User: The most distinctive residue of this site is a loop phenylalanine, one of five there. What does it take for a minibinder to cover them on the bacterial protein Tubby C 2?

Target: MRLMIKQRVFAWTDTYDIYDEWGNKKYFVKSEAFRLTHQVHVYDIAGNEIGLISQRLFAFLPTFDISVGGRPCGSIRKEFTFFKPSYSIEYGGWQCDGDFLSWNYSVTAGSRLVANIAKQLLSWGDTYTLDISDPGDEIMALMLVIAIDAANCSQNNN

Starting binder, 67 residues: SSEEAKEKAAEAIREGYEAMVKEIKRQFSLAEELKVGEEEMEEIIREQKEYVRQFLESSRKLIKAVQ

In silico complex, binder last:
């Protein structure tokens, strides 16, 4: 299955839509600053909050806790690197690797491919695509991609 | 190219050090403002020590890689 995000211009308070493979809106994302940290809310089309990403206040390695349906289920940590960003995932034995700044990376669980993330030129413009192998991984794969984007933006936010 | 790599390494370490010091100061200011307890302060310091250890080890490896 595929989710899609239109390439967007950076903003401090950012809201953007997540589309299904047919181009219909499926989720929307609202990021905000809260007490010197980022919080990112993910809603379904009906406006119900389905996920929350919260930056830990005192984690020296930037760490984002992920909740789905109001329950904590995992985290992502930006590892220390001098140059290219690297992330570790605390969920389901998942790992990610690739070029996170250019949206060209993959998520795996052992040898199993969970998702591929790419930037593509589609008929409606530059688009980030999330190709998810198993529909049962849709929500967590989406949450991780949003969390990585938030972590990358926090570097640029000073 | 070798000299270029050495200069990039030195700049990265300097920038990383400055960022690390800035974040330590921010965390202590925030901990004071929120009046965190002794146990929370110990955990903050423990995480800071681990980050400093990783920074220094990574810096040593980077210097060795460009020598």
């Amino acid at each position: 299955m595929r989710l899609m995000i239109k390439q967007r211009v950076f903003a401090w308070t950012d809201t953007y839509d997540i589309y299904d493979e047919w181009g219909n809106k499926k989720y929307f994302v609202k990021s905000e600053a809260f007490r010197l940290t980022h919080q990112v809310h993910v809603y379904d089309i009906a406006g119900n909050e389905i996920g929350l990403i919260s930056q830990r206040l005192f984690a020296f390695l930037p760490t984002f806790d992920i909740s789905v349906g109001g329950r904590p289920c995992g985290s992502i940590r930006k590892e220390f690197t001098f140059f290219k960003p690297s992330y570790s995932i605390e969920y389901g034995g998942w790992q990610c690797d690739g070029d996170f700044l250019s949206w060209n990376y993959s998520v795996t669980a052992g040898s199993r491919l969970v998702a591929n993330i790419a930037k593509q030129l589609l008929s409606w413009g530059d688009t980030y695509t999330l190709d998810i192998s198993d529909p049962g991984d849709e929500i967590m794969a989406l949450m991780l991609v949003i969390a990585i984007d938030a972590a990358n933006c926090s570097q640029n936010n000073n | 190219s070798s000299e270029e790599a050495k200069e990039k390494a030195a700049e990265a370490i300097r920038e990383g050090y400055e960022a690390m010091v800035k974040e330590i100061k921010r965390q202590f200011s925030l901990a004071e403002e929120l009046k965190v307890g002794e146990e929370e302060m110990e955990e903050i310091i423990r995480e800071q020590k681990e980050y400093v250890r990783q920074f220094l080890e990574s810096s040593r490896k980077l210097i060795k890689a460009v020598q």

Model: The binder's two helices lie against target Phe58, Phe60, Phe80, Phe82 and Phe83. Every structure and binding outcome here is computed, and nothing is measured. The starting design is the first baseline.

User: What do E57K and V66L do? Neither Glu57 nor Val66, on binder helix 2, steadily touches the target.

Model: Predicted binding is essentially unchanged, so the baseline stays. The new residues make no steady contact either, which probably explains the tolerance.

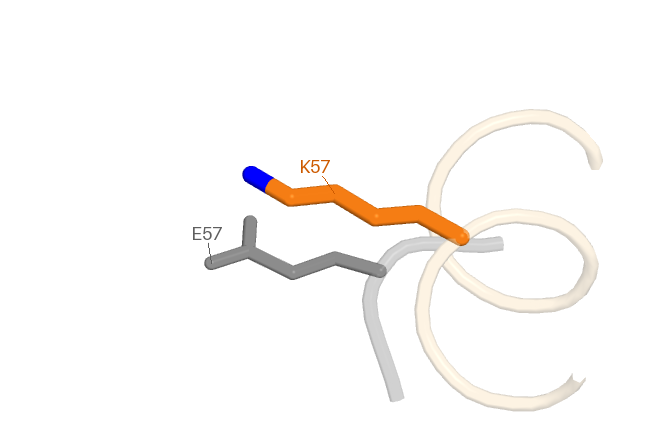
E57K, with no target residue near enough to draw; close-ups show old side chains gray, new ones orange and target residues blue. In every panel, a dashed line is a polar contact in that particular model; the description keeps to bonds found in a majority of the models.

User: And E23L with I44H? Binder Glu23 rests on target Phe60, and Ile44 on Phe58.

Model: Affinity is expected to hold steady, and the baseline stands. Leu23 still meets Phe60, and His44 reaches both rings, but binder Gln27 loses its hydrogen bond to the Phe58 backbone. Gains and losses may cancel.

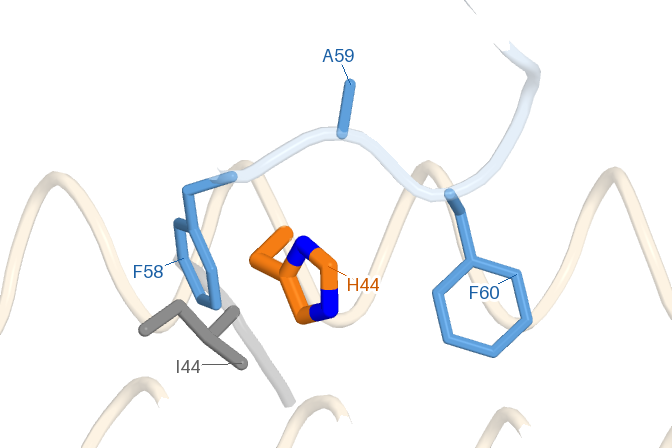
I44H beside target Phe58, Ala59 and Phe60.

User: What about A12I and A31L? Binder Ala12 touches target Phe82 and Phe83, while Ala31 touches Phe58.

Model: The pair is predicted to impair binding and is dropped. No reliable complex emerges. A larger side chain may crowd the rings, though this variant cannot say at which position.

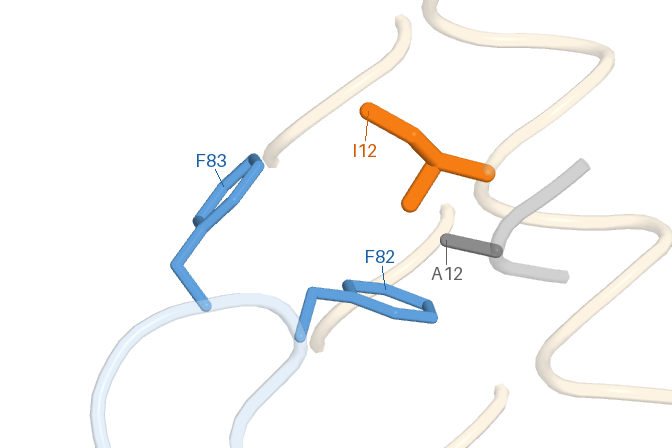
A12I beside target Phe82 and Phe83.

User: How do E47P and S58P fare? Binder Glu47 grazes target Phe58, Ala59 and Phe60; binder Ser58 lies against Phe80 and Phe82.

Model: They are expected to reduce affinity sharply and are discarded. The binder has no dependable placement. Proline lacks the backbone NH that helical hydrogen bonds need, so two of them probably distort helix 2.

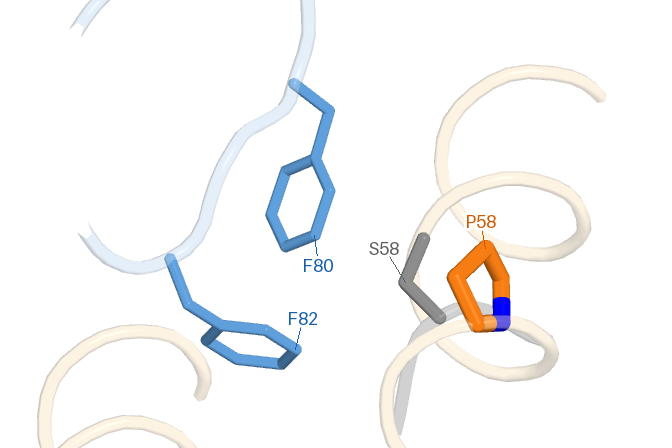
S58P laid onto the baseline's pose, near target Phe80 and Phe82.

User: What happens with I44S and Y51E? Binder Ile44 contacts target Phe58, and Tyr51 spans Phe60, Leu61 and Phe80.

Model: This variant is predicted to impair binding severely, so the baseline remains. No convincing pose forms. Both mutations remove nonpolar surface, and glutamate would put a charge among greasy side chains; either could be responsible.

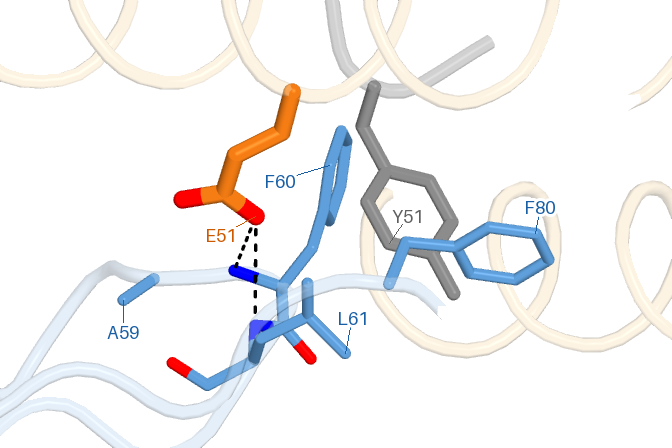
Y51E near target Ala59, Phe60, Leu61 and Phe80.

User: And Q27K with A31S? Binder Gln27 hydrogen-bonds to the target's Phe58 backbone and touches Phe58 and Phe60. Ala31 also meets Phe58.

Model: Expect a large drop in affinity; neither mutation is kept. The docking becomes uncertain. Together, an ammonium group and a hydroxyl may make the surface facing Phe58 too polar.

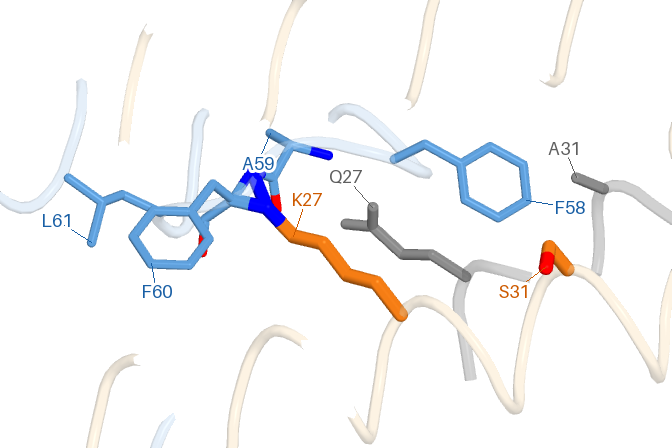
Q27K and A31S near target Phe58, Ala59, Phe60 and Leu61.

User: What if those same binder residues around target Phe58 become Q27V and A31L?

Model: Predicted affinity stays level, leaving the baseline in place. Val27 touches Phe60 without the hydrogen bond, Leu31 covers Phe58, and binder Glu47 gains a salt bridge to target Arg56. Leucine can therefore fit at 31, at least beside valine, which casts suspicion on A12I in the earlier pair.

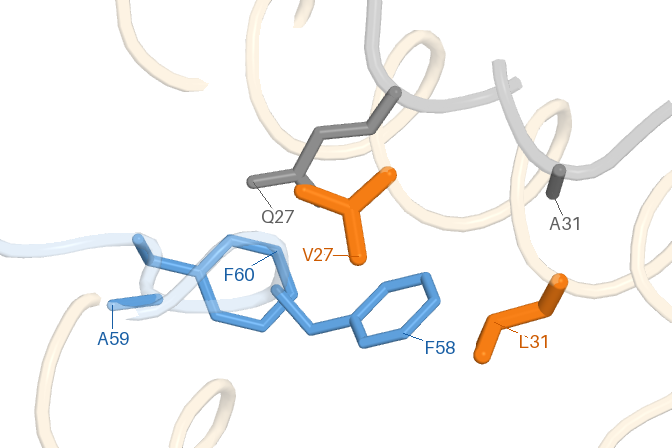
Q27V and A31L beside target Phe58, Ala59 and Phe60.

User: What of A12W and K22H? Binder Ala12 sits against target Phe82 and Phe83, and Lys22 only brushes Asn158.

Model: These are expected to reduce affinity and are set aside. The complex is not confidently modelled. As with isoleucine, position 12 may lack room for the bulk, although K22H is not ruled out.

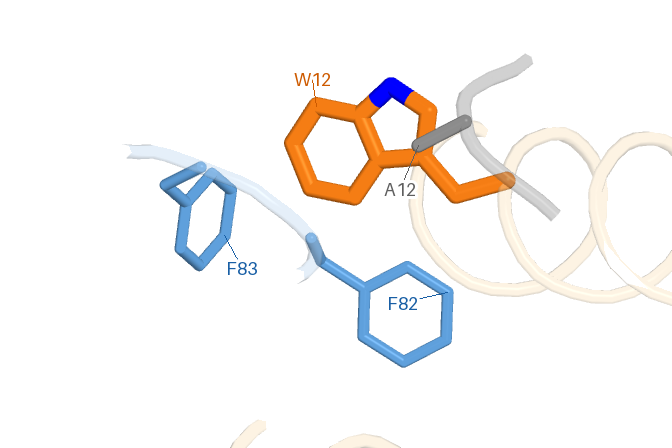
A12W beside target Phe82 and Phe83.

User: How about Q27R and I44L? Both original binder residues contact target Phe58, and Gln27 also meets Phe60.

Model: No real change in binding is predicted, and the baseline holds. Arg27 touches Phe60 and hydrogen-bonds to the target's Leu57 backbone, while Leu44 reaches Phe58 and Phe60. Positive charge at 27 is thus unlikely, by itself, to explain the lysine variant.

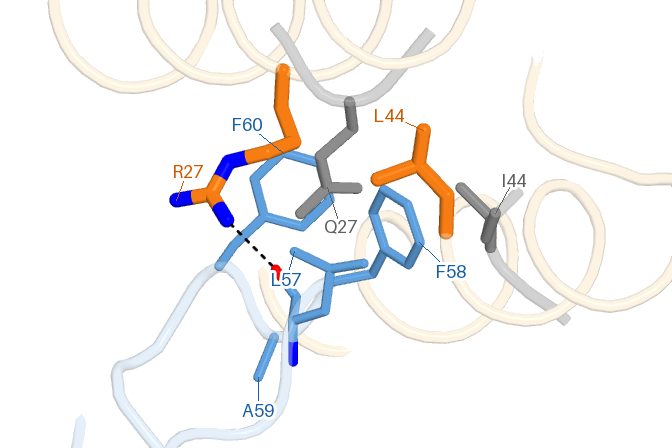
Q27R and I44L near target Leu57, Phe58, Ala59 and Phe60.

User: And S58Y with S59Y? Binder Ser58 contacts target Phe80 and Phe82, and Ser59 skims Phe82.

Model: The tyrosines are predicted to impair binding, so both serines stay. No trustworthy pose results. Aromatic rings often pair well, but these may take up the space the target's phenylalanines need.

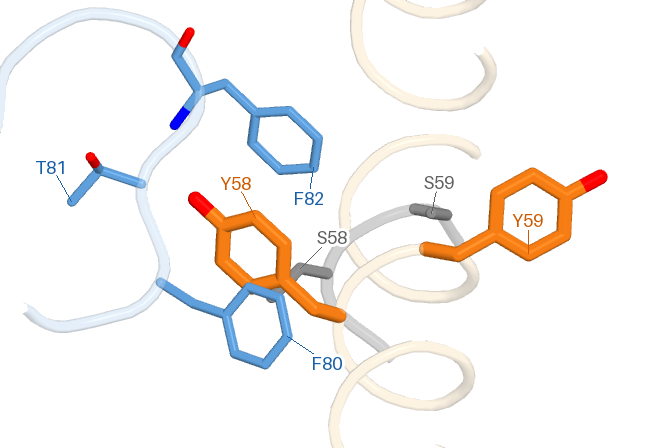
S58Y and S59Y near target Phe80, Thr81 and Phe82.

User: What do I13L and E47N do? Binder Ile13 touches target Phe82, and Glu47 only skirts Phe58, Ala59 and Phe60.

Model: This variant is expected to enhance affinity and becomes the baseline. Leu13 keeps the Phe82 contact. Asn47 hydrogen-bonds to the Phe58 backbone as Gln27 lets go of it, and binder Gln54 gains hydrogen bonds to target Glu79 and the Phe80 backbone. A neutral amide plausibly suits this nonpolar loop better than a carboxylate, but the two mutations share the credit.

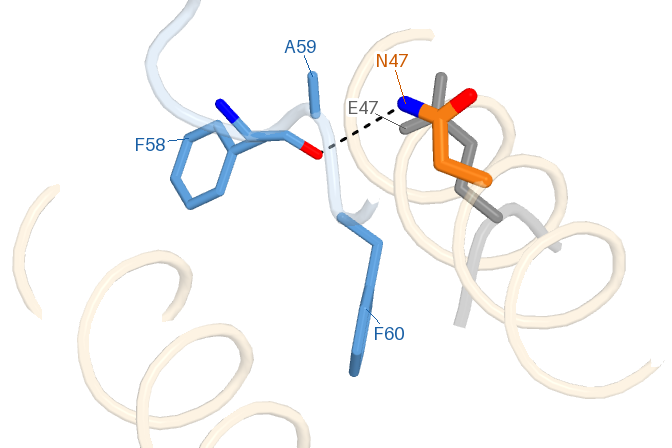
E47N beside target Phe58, Ala59 and Phe60.

User: What about Q27N and Q54R? Binder Gln27 now rests on target Phe58 and Phe60. Gln54 touches Leu61 and bonds to Glu79 and Phe80.

Model: A steep loss of affinity is predicted, and both glutamines are retained. The pose becomes unreliable. Arginine may be unable to reproduce Gln54's hydrogen bonds, and the shorter asparagine may cover the rings less well.

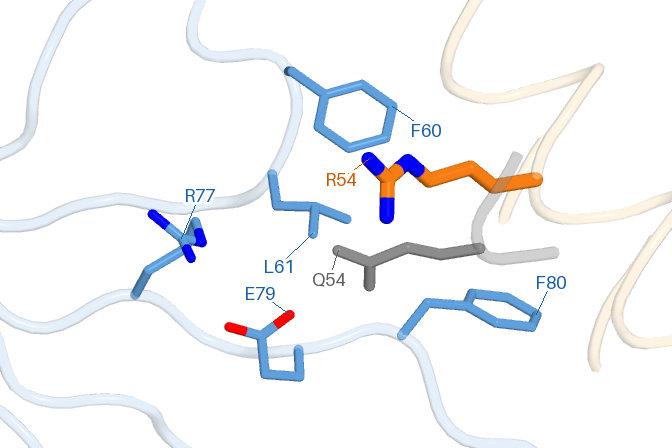
Q54R near target Phe60, Leu61, Arg77, Glu79 and Phe80.

User: And K22Q with I44V? Binder Lys22 has no steady contact, while Ile44 touches target Phe58.

Model: The pair is predicted to improve binding greatly, making it the new baseline. Gln22 remains off the interface. Val44 meets both Phe58 and Phe60, and binder Phe28 and Asn47 join in on Phe60, though Tyr51 leaves Phe80. The smaller valine may let the loop settle closer. However, histidine and leucine also reached both rings without a gain, so contacts alone don't explain this, and K22Q may contribute.

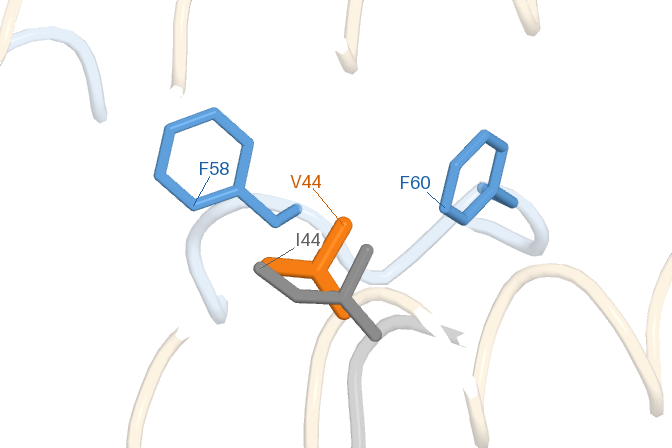
I44V beside target Phe58 and Phe60.

User: How do Y51D and Q54D fare? Binder Tyr51 lies on target Phe60 and Leu61, and Gln54 still bonds to Glu79 and Phe80.

Model: They are expected to reduce affinity drastically and are not adopted. No credible complex appears. Aspartate at 51 removes an aromatic surface, as glutamate did, while at 54 it may fall short of Gln54's partners and repel Glu79.

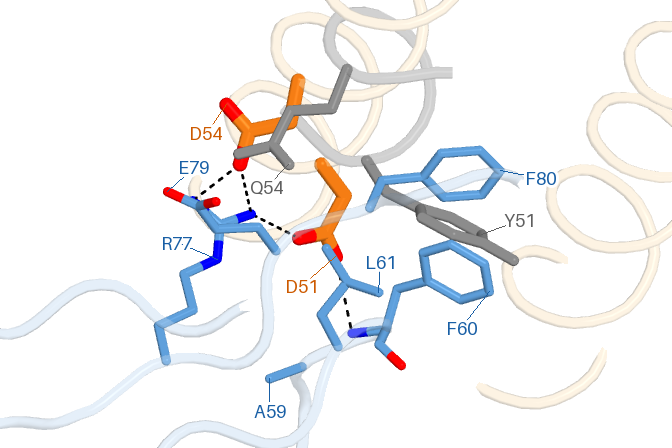
Y51D and Q54D near target Ala59, Phe60, Leu61, Arg77, Glu79 and Phe80.

User: What happens with Q48M and R60K? Binder Gln48 touches target Phe60, and binder Arg60 has no steady partner.

Model: Binding is predicted to stay about the same, so the baseline is kept. Met48 maintains the Phe60 contact, and Lys60 makes none that lasts. Methionine probably offers the ring much the same flexible chain as glutamine.

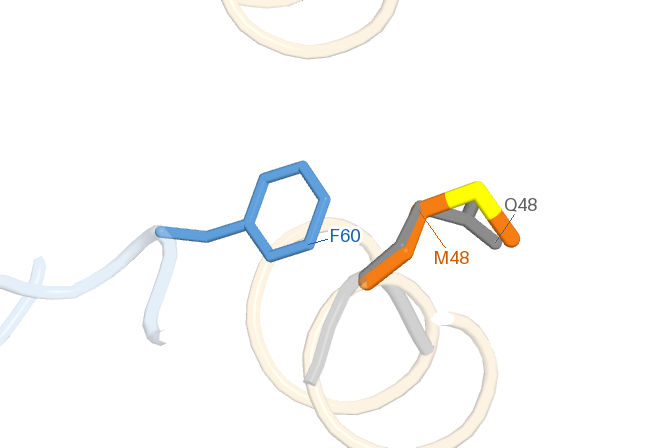
Q48M beside target Phe60.

User: And Q48M with S58D? Binder Gln48 meets target Phe60, while Ser58 sits against Phe80 and Phe82.

Model: This combination is predicted to impair binding heavily and is rejected. The binder's position becomes uncertain. Since Q48M was tolerated alongside R60K, S58D is the likely cause: burying a carboxylate against two phenylalanines costs it its water.

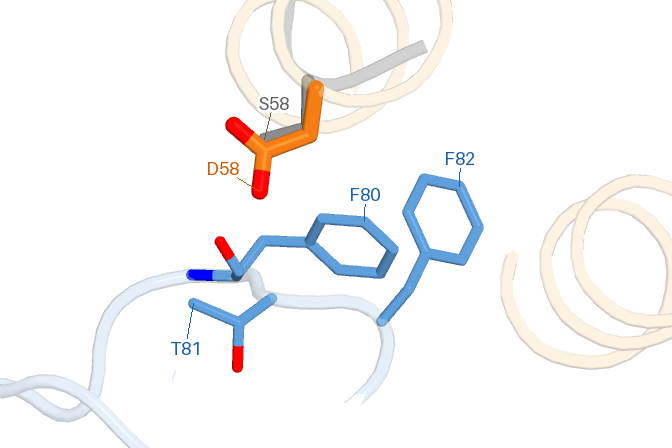
S58D near target Phe80, Thr81 and Phe82.

User: Which design comes out best overall?

Model: The one carrying I13L, K22Q, I44V and E47N. It has a confidently modelled interface and is expected to bind far better than the start.

Final binder: SSEEAKEKAAEALREGYEAMVQEIKRQFSLAEELKVGEEEMEEVIRNQKEYVRQFLESSRKLIKAVQ

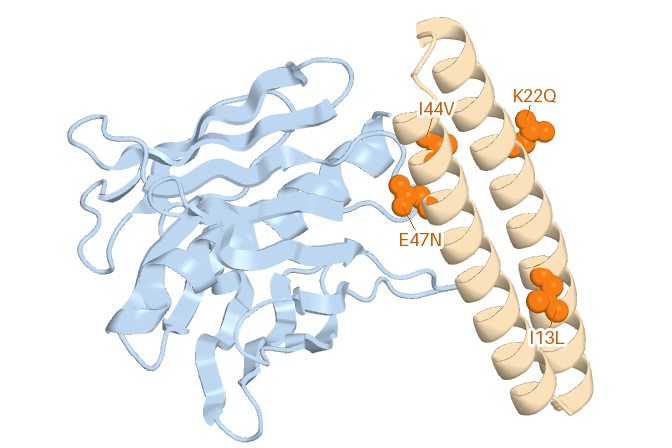
The final complex, with the target pale blue, the binder pale orange and side chains that differ from the start as orange spheres.

User: What does this target want from a binder?

Model: The predictions favor a close-fitting, largely nonpolar face on intact helices. Around target Phe58 and Phe60, the binder uses Ile24, Gln27, Phe28, Ala31, a compact Val44, Gln48 and an aromatic Tyr51. Positions 27, 44 and 48 accept some variety. Around target Phe80, Phe82 and Phe83, it combines hydrophobic Leu13, Phe55 and Leu62 with small Ala12, Ser58 and Ser59.

Neutral amides supply the hydrogen bonds, from binder Asn47 to the Phe58 backbone and from Gln54 to Glu79 and the Phe80 backbone. Binder Glu50 adds a salt bridge to target Arg77.

Because the mutations come in pairs, blame on single positions remains an inference. With that caveat, the predictions argue against bulk at binder positions 12, 58 and 59, acids at 51 and 58, a charged replacement for Gln54, and prolines within helix 2.